Designing a minibinder against a Flavobacteriaceae thioredoxin domain-containing protein

This site asks a binder to solve two chemical problems at once. It presents tryptophans on loops, whose broad rings invite nonpolar contact, and it surrounds them with lysines, arginines and acidic residues that are costly to shield from water without a polar partner. The target is a thioredoxin domain-containing protein from Flavobacteriaceae, possibly a single domain of it, and the binder has 80 residues. All structures and changes in binding described here are computed, and none is measured.

Target sequence: MKKIILLFIFSNTLINCQSAPKTTFSEVALNDKLEQMDGASVDFAAILEKHSGKPLFIDVWASWCRDCIEGLPKLKAFQADHQGMVYVFLSLDKTVKAWKKGVERYEIKGDHYFMSSGRKGPLGSFLDLDWIPRFLIVNPDGKIEVFRAIETTDINLLNYLK

Starting binder: MEAVERYFRERLGDEDFEELLDLFQFFEEEFGDKPVFHPRYGRPYRVYSTLEDYLRREYGVDLDEELYRRLRRYVRRRRQ

A model of the two together, with the target as the first chain:
């Protein structure tokens, strides 16, 4: 006599409230204003254009973000291992003063911008910034290859780099 | 001037103390009623732990829970 054992398989489904990955920046995101280290205002589109010809690694961070700061040694090692990209840092610090102090204190190398409109501004809302640090890869043509990563060992980052 | 206000003004200076009050409100708006979880990290961002880490790293100020509660009360009264 065969016993039929009904196995209840508990699937460890992660409840993911994140939006679907995006591949193209919206017009309102591209027109969002950021501040350069010298105080000048630039559009996000201009930031992408400035670095055309290489893929961009974008890091959204803040000096108040413990996980951002604790992750810097791994990010710096990743930067040293992947020098074919341009590293663009977008700060969600509350003030320009805190942003500049953090860049200097933690010796963060790359191109730095202050997100003047914050997490809920045009660019921040487009990115669906539910967590920082947040990494993206943008191709030289302006398309988004990696929309969402929070660590340098993310499978989408690893697949891109292969 | 309240003791907690004097404490922070002496250690941060007046300008940075005013920025601390704005930052406190900013953290309450970002983290207040909803812990921010990520499955990989498994730890929520909270106002107290974020502020404690920030003040320690940026100013060398140790924010214990009693000092935090006094600062929180000060910020909330002033916001009225």
């Amino acid at each position: 006599m065969k016993k039929i054992i009904l196995l209840f398989i508990f699937s460890n489904t992660l409840i993911n409230c994140q939006s679907a990955p995006k591949t193209t920046f919206s017009e309102v995101a591209l027109n969002d204003k950021l501040e350069q280290m010298d105080g000048a205002s630039v559009d996000f589109a201009a930031i992408l254009e400035k670095h055309s010809g290489k893929p961009l690694f974008i890091d959204v961070w803040a000096s108040w973000c413990r996980d951002c700061i604790e992750g810097l040694p791994k990010l710096k090692a990743f930067q040293a291992d992947h020098q074919g990209m341009v590293y663009v840092f977008l700060s969600l610090d509350k003030t320009v003063k805190a942003w500049k102090k953090g860049v200097e204190r933690y010796e963060i190398k790359g191109d730095h911008y202050f997100m003047s409109s914050g997490r809920k501004g045009p660019l921040g809302s487009f990115l669906d910034l539910d967590w920082i640090p947040r990494f993206l890869i943008v191709n030289p043509d302006g398309k988004i290859e990696v929309f969402r990563a929070i660590e340098t060992t993310d499978i989408n980052l690893l697949n891109y780099l292969k | 001037m309240e003791a907690v206000e004097r404490y922070f003004r002496e250690r941060l200076g007046d300008e940075d103390f005013e920025e601390l009050l704005d930052l406190f409100q900013f953290f309450e708006e970002e983290f207040g009623d909803k812990p921010v979880f990520h499955p990989r990290y498994g730890r929520p961002y909270r106002v107290y732990s974020t502020l404690e880490d920030y003040l320690r790293r940026e100013y060398g100020v140790d924010l214990d829970e009693e000092l935090y509660r006094r600062l929180r009360r000060y910020v909330r009264r002033r916001r009225q």

In the starting model, the binder's second helix sets Phe26, Phe27 and Phe31 against target Trp64, and pairs acidic side chains with target Lys97 and Arg119. Binder His38, Tyr41 and Tyr45, on two strands and the loop between them, meet target Trp131. The third helix reaches target Arg66, Arg105 and Tyr106. Each mutant is made from, and compared with, the incumbent, meaning the best design so far. Mutations always refer to the binder.

The E30S mutant is predicted to bind more weakly. Glu30, on the second helix, forms a salt bridge with target Arg119, whereas the short, neutral serine keeps no steady contact. Losing that charge pair is the likely cost.

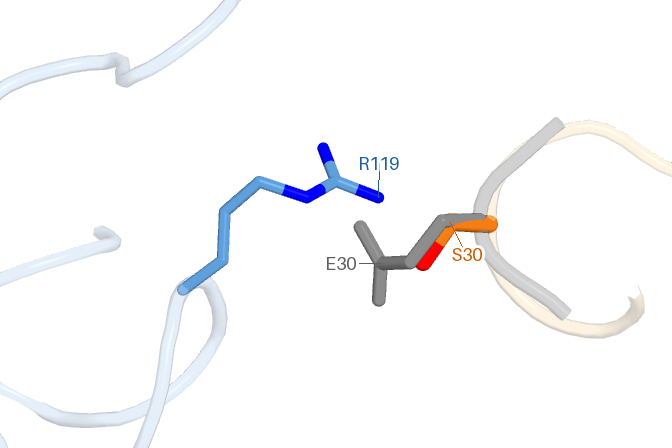
E30S beside target Arg119, with the old side chain in gray, the new one in orange and target residues in blue. In every panel, a dashed line is a polar contact in that particular model; the text goes by what most predictions agree on, which may be fewer bonds.

R43E leaves predicted binding about the same. Arg43, on the second strand, sits near the like charge of target Arg66, but the glutamate only grazes that residue and forms no salt bridge. Binder His38 gains a hydrogen bond to target Asp67 while binder Phe31 leaves target Trp64, so gains and losses may cancel.

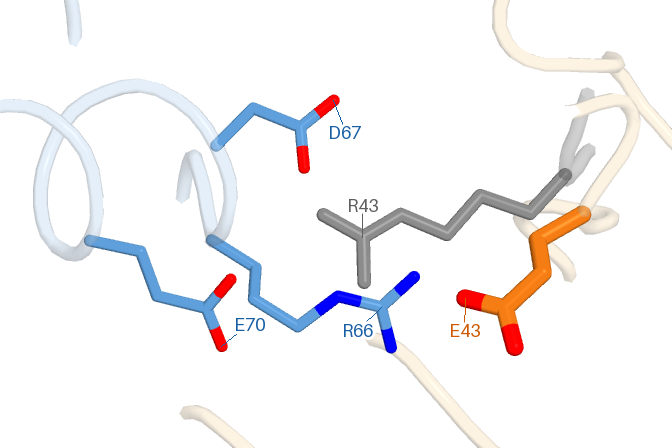
R43E with target Arg66, Asp67 and Glu70.

Combining H38F with R43P also makes little difference to the modelled interaction. On the first strand, phenylalanine keeps the histidine's contact with target Trp131 and extends to target Asp130. Proline removes the charge near target Arg66 and just brushes Trp131. Their separate effects are unknown, and the starting design remains the incumbent.

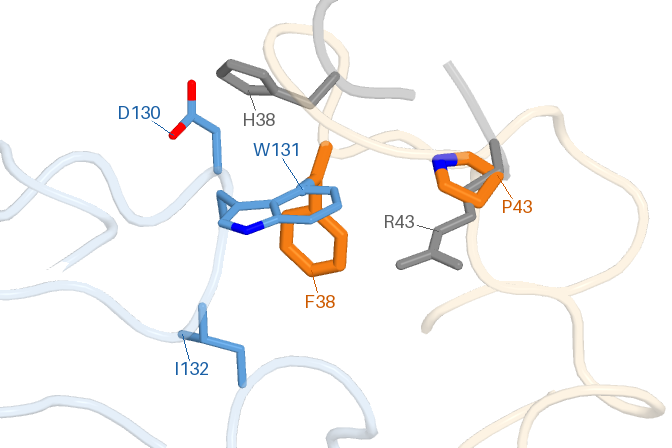
H38F and R43P with target Asp130, Trp131 and Ile132, the old binder laid onto the new pose.

V36L is predicted to impair binding. Val36, on the first strand, lightly touches target Asp130 and Trp131. Leucine holds neither, and the pose shifts, bringing binder Arg40 near the like charge of target Arg148. The larger side chain may disturb how the strand sits.

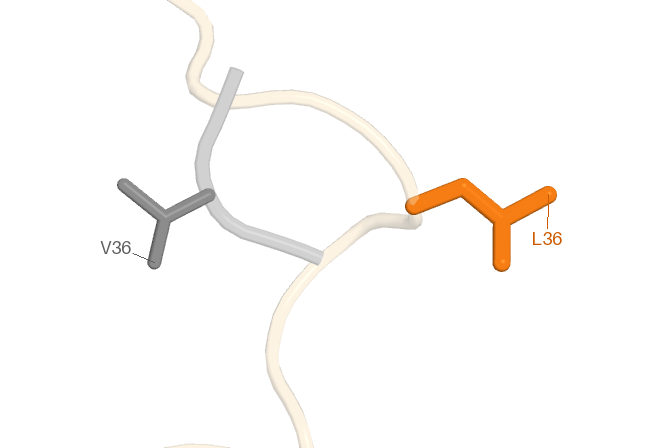
V36L, with the old binder laid onto the new pose and no target residue near enough to draw.

With F37Y, the modelled interaction gets stronger. Phe37, also on the first strand, has no steady target contact, and tyrosine only skims target Trp131. More happens nearby: binder Pro39 settles against target Trp131 and Ile150, and binder Tyr41 against target Glu151, although Phe31 loses its contact with target Trp64. The hydroxyl plausibly acts indirectly, by reseating the loop. This mutant becomes the incumbent.

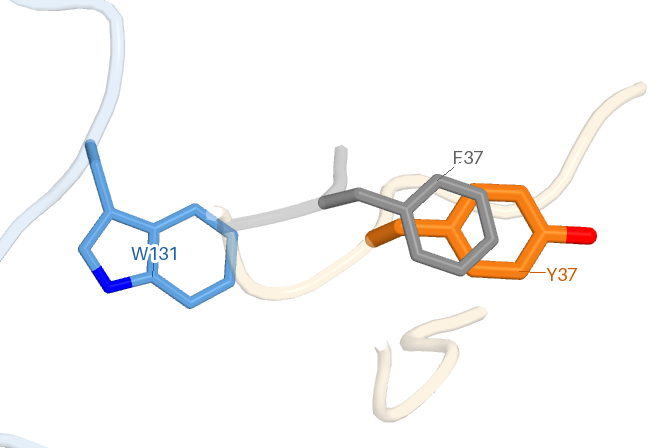
F37Y beside target Trp131.

The P44Y mutant is predicted to bind more weakly. Neither residue at this second-strand position contacts the target steadily. However, binder Pro39 loses target Ile150, and binder Tyr41 gives up its hydrogen bond and packing with target Glu151. Proline's backbone restraint may help hold this loop in place, and new contacts elsewhere do not appear to compensate.

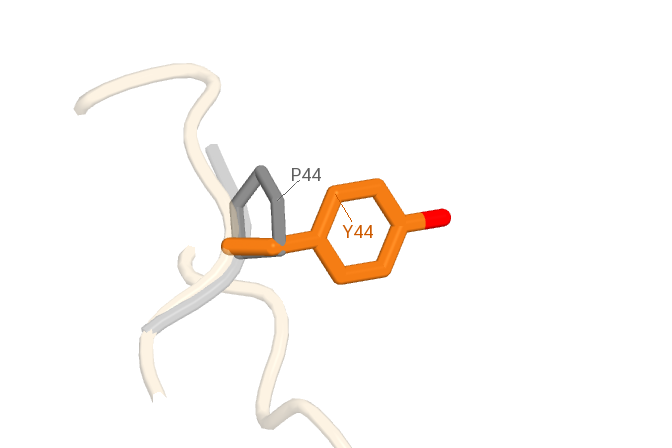
P44Y, with no target residue near enough to draw.

R69E has no appreciable effect on predicted binding. Neither arginine nor glutamate at this fourth-helix position engages the target, which fits the indifference to a charge reversal.

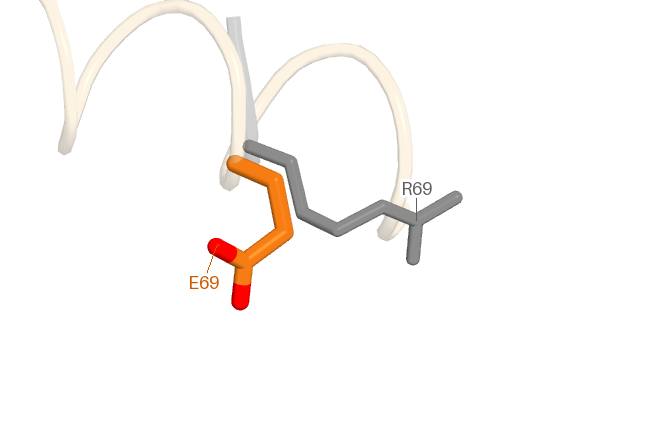
R69E, with no target residue in range.

For F27M, predicted binding is again essentially unchanged. Methionine lies against target Trp64 as phenylalanine does, suggesting that this second-helix position needs nonpolar contact but not a ring. Binder Glu19 gains contacts with target Thr95 and Lys97, without net benefit.

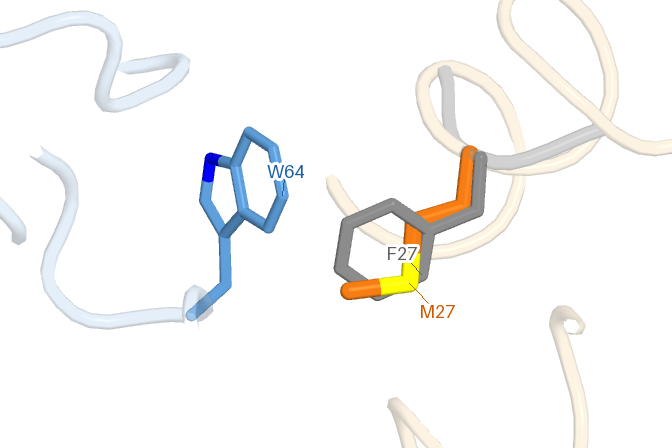
F27M against target Trp64.

F27I is predicted to impair binding severely. Isoleucine fails to keep the contact with target Trp64, though binder Leu23 now reaches that ring. Binder Val36 and Pro39 also lose target Trp131 and Ile150, respectively. Isoleucine branches next to the backbone, which probably suits the helix and this pocket less well than the shapes of phenylalanine or methionine.

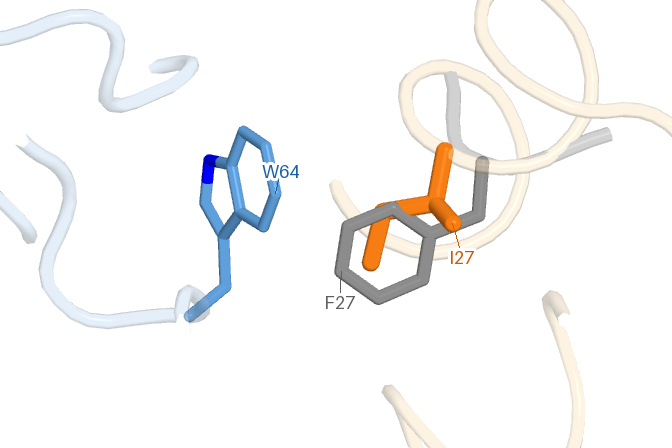
F27I near target Trp64.

With R43P alone, the modelled interaction gets weaker. In the incumbent, Arg43 forms a salt bridge with target Asp67, while proline offers only a glancing touch on target Trp131. Binder Val36, Pro39 and Tyr41 lose contacts too. The salt bridge is absent from the starting model, which may explain why replacing this arginine is tolerated there.

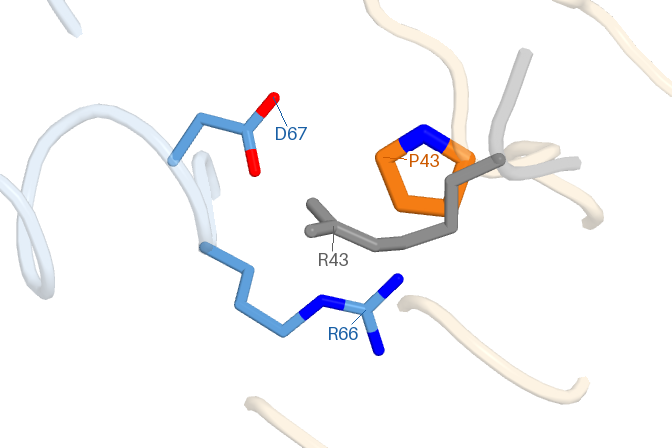
R43P with target Arg66 and Asp67.

The double mutant carrying D22L and F27L is predicted to bind more tightly. On the second helix, Leu22 lightly touches target Lys94 and Thr95, where aspartate has no steady contact, and Leu27 preserves the packing on target Trp64. Binder Glu19 gains a hydrogen bond to target Thr95 and lies along target Lys97, while Val36 and Tyr41 shed contacts. The Glu19 contacts also appear with F27M, so they are unlikely to be the whole explanation. Leucine favors helices, which could help at either position, but neither mutation can be credited alone. Both join F37Y in the incumbent.

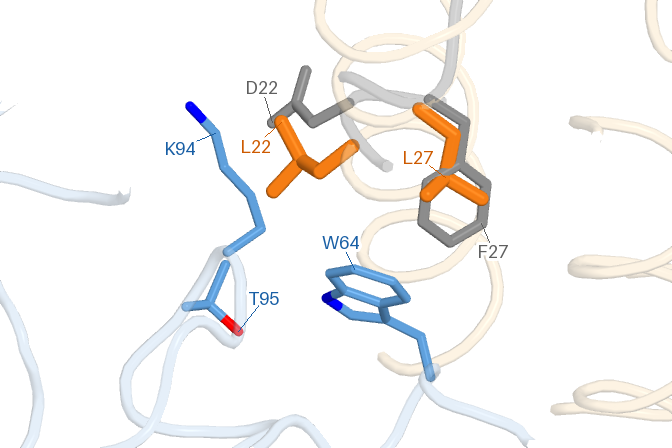
F27L and D22L with target Trp64, Lys94 and Thr95.

Together, E15R and Y45H are predicted to impair binding. Arginine replaces the second helix's salt bridge from Glu15 to target Lys97 with a like-charge approach. On the second strand, histidine keeps target Trp131 but lacks the tyrosine's packing on target Trp64 and its hydrogen bond to the backbone of target Ile132. Either change could account for the loss.

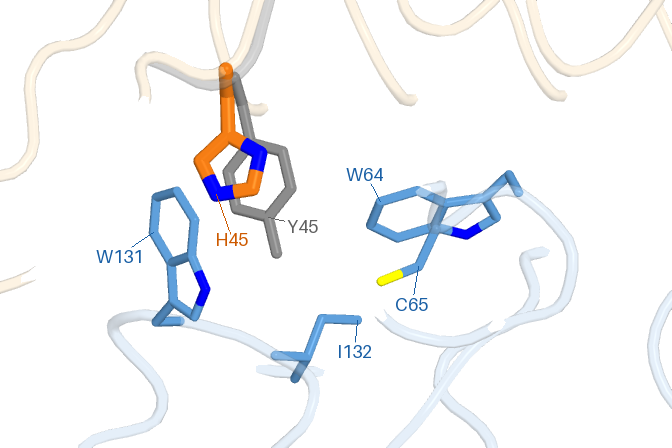
Y45H with target Trp64, Cys65, Trp131 and Ile132.

H38I weakens the modelled interaction. His38 rests against target Trp131, which isoleucine hardly reaches, and neighboring Pro39 loses target Ile150. A new salt bridge from binder Arg43 to target Glu70 does not make up for it. Since phenylalanine keeps the Trp131 contact in the earlier double mutant, a flat ring seems to fit here better than a branched chain.

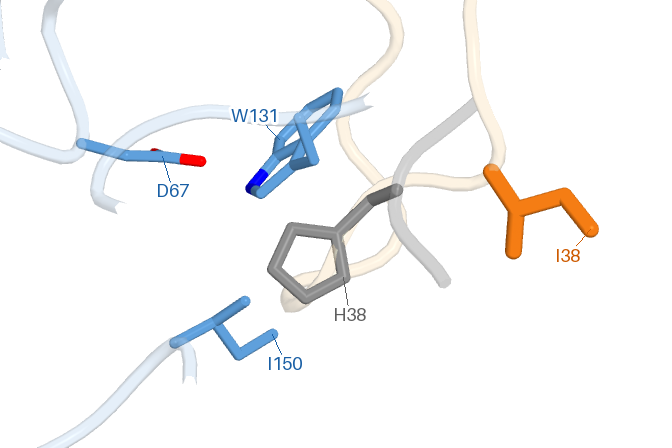
H38I with target Asp67, Trp131 and Ile150.

P44Y, made on the present incumbent, leaves predicted binding roughly level. The tyrosine now grazes target Trp131. Binder Pro39 comes away from target Trp131 and Ile150, but binder His38 and Arg40 gain a hydrogen bond and a salt bridge with target Asp130. These may offset the loss, and this incumbent has no Tyr41 bond to target Glu151 to give up. The mutation is not kept.

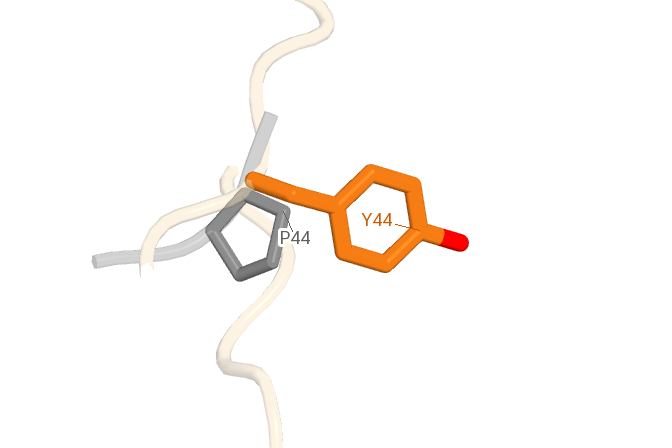
P44Y, with no target residue close enough to show.

The mutant with E19D and L22D is predicted to bind much more weakly. Asp19 forms a salt bridge with target Lys97 but lacks the longer glutamate's packing and its hydrogen bond to target Thr95. Asp22 only brushes target Lys94. Two nearby aspartates may also destabilize the helix, although the blame cannot be divided. A new salt bridge evidently does not guarantee a predicted gain.

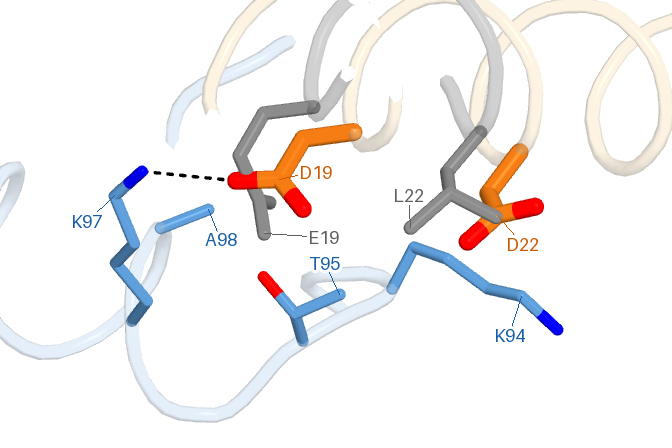
E19D and L22D with target Lys94, Thr95, Lys97 and Ala98.

D53E is predicted to improve binding. Both side chains at this third-helix position lie against target Arg66 and near the like charge of target Glu70, so the local contacts do not explain the gain. Glutamate's extra reach and greater helix preference may contribute. Elsewhere, binder Val36 regains target Trp131, Tyr41 recovers its hydrogen bond to target Glu151, and Tyr45 exchanges its bond to target Ile132 for one to target Asp67. The mutation is carried into the incumbent.

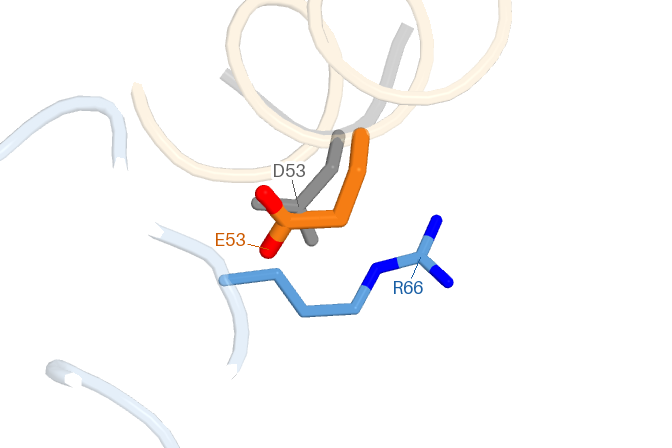
D53E beside target Arg66.

With L27F and V61E, the modelled interaction gets far weaker, and no reliable pose emerges. Beforehand, Leu27 lies against target Trp64, and Val61, in a loop, has no steady target contact. Phe27 is accommodated in earlier designs, which casts suspicion on a charge at position 61, perhaps through the binder's own fold. Neither mutation is tested alone on this incumbent, so the cause remains open.

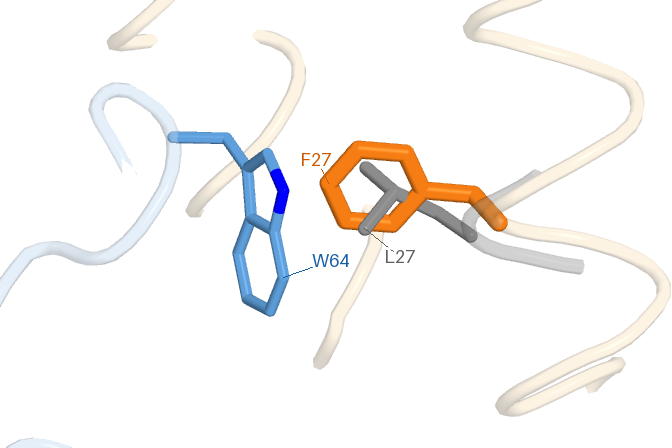
L27F with target Trp64.

The best design carries D22L, F27L, F37Y and D53E. It has a confidently modelled interface and is predicted to bind much more tightly than the starting design.

Final binder: MEAVERYFRERLGDEDFEELLLLFQFLEEEFGDKPVYHPRYGRPYRVYSTLEEYLRREYGVDLDEELYRRLRRYVRRRRQ

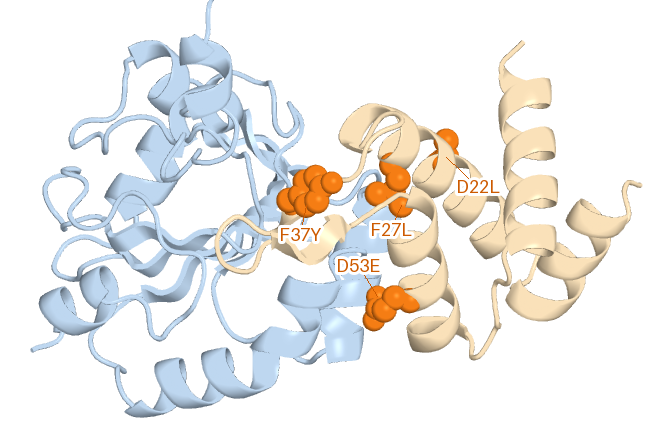
The final complex, with the target in pale blue, the binder in pale orange and the side chains that differ from the start as orange spheres.

The predictions favor a binder that covers both tryptophans. Target Trp64 is met by binder Leu23, Phe26, Leu27 and Tyr54, with leucine, methionine or phenylalanine accommodated at 27. Target Trp131 is met by binder Val36, His38, Pro39 and Tyr45, with a ring preferred at 38 and tyrosine at neighboring 37. Around these patches, the models favor acidic binder residues: Glu30 for target Arg119, Glu15 and Glu19 for the target's Lys97 and Thr95, and Glu53 beside target Arg66. Binder Arg40 and Tyr41 with target Glu151, and binder Arg57 and Glu58 with target Arg105 and Tyr106, complete the rim, though no mutation tests them.

The predictions argue against isoleucine at 27 or 38, leucine at 36, serine at 30, proline at 43 once that arginine has a partner, and aspartates at both 19 and 22. They also advise caution with a positive charge facing target Lys97, and with positions such as 44 and 61, which make little target contact but may support the residues that do.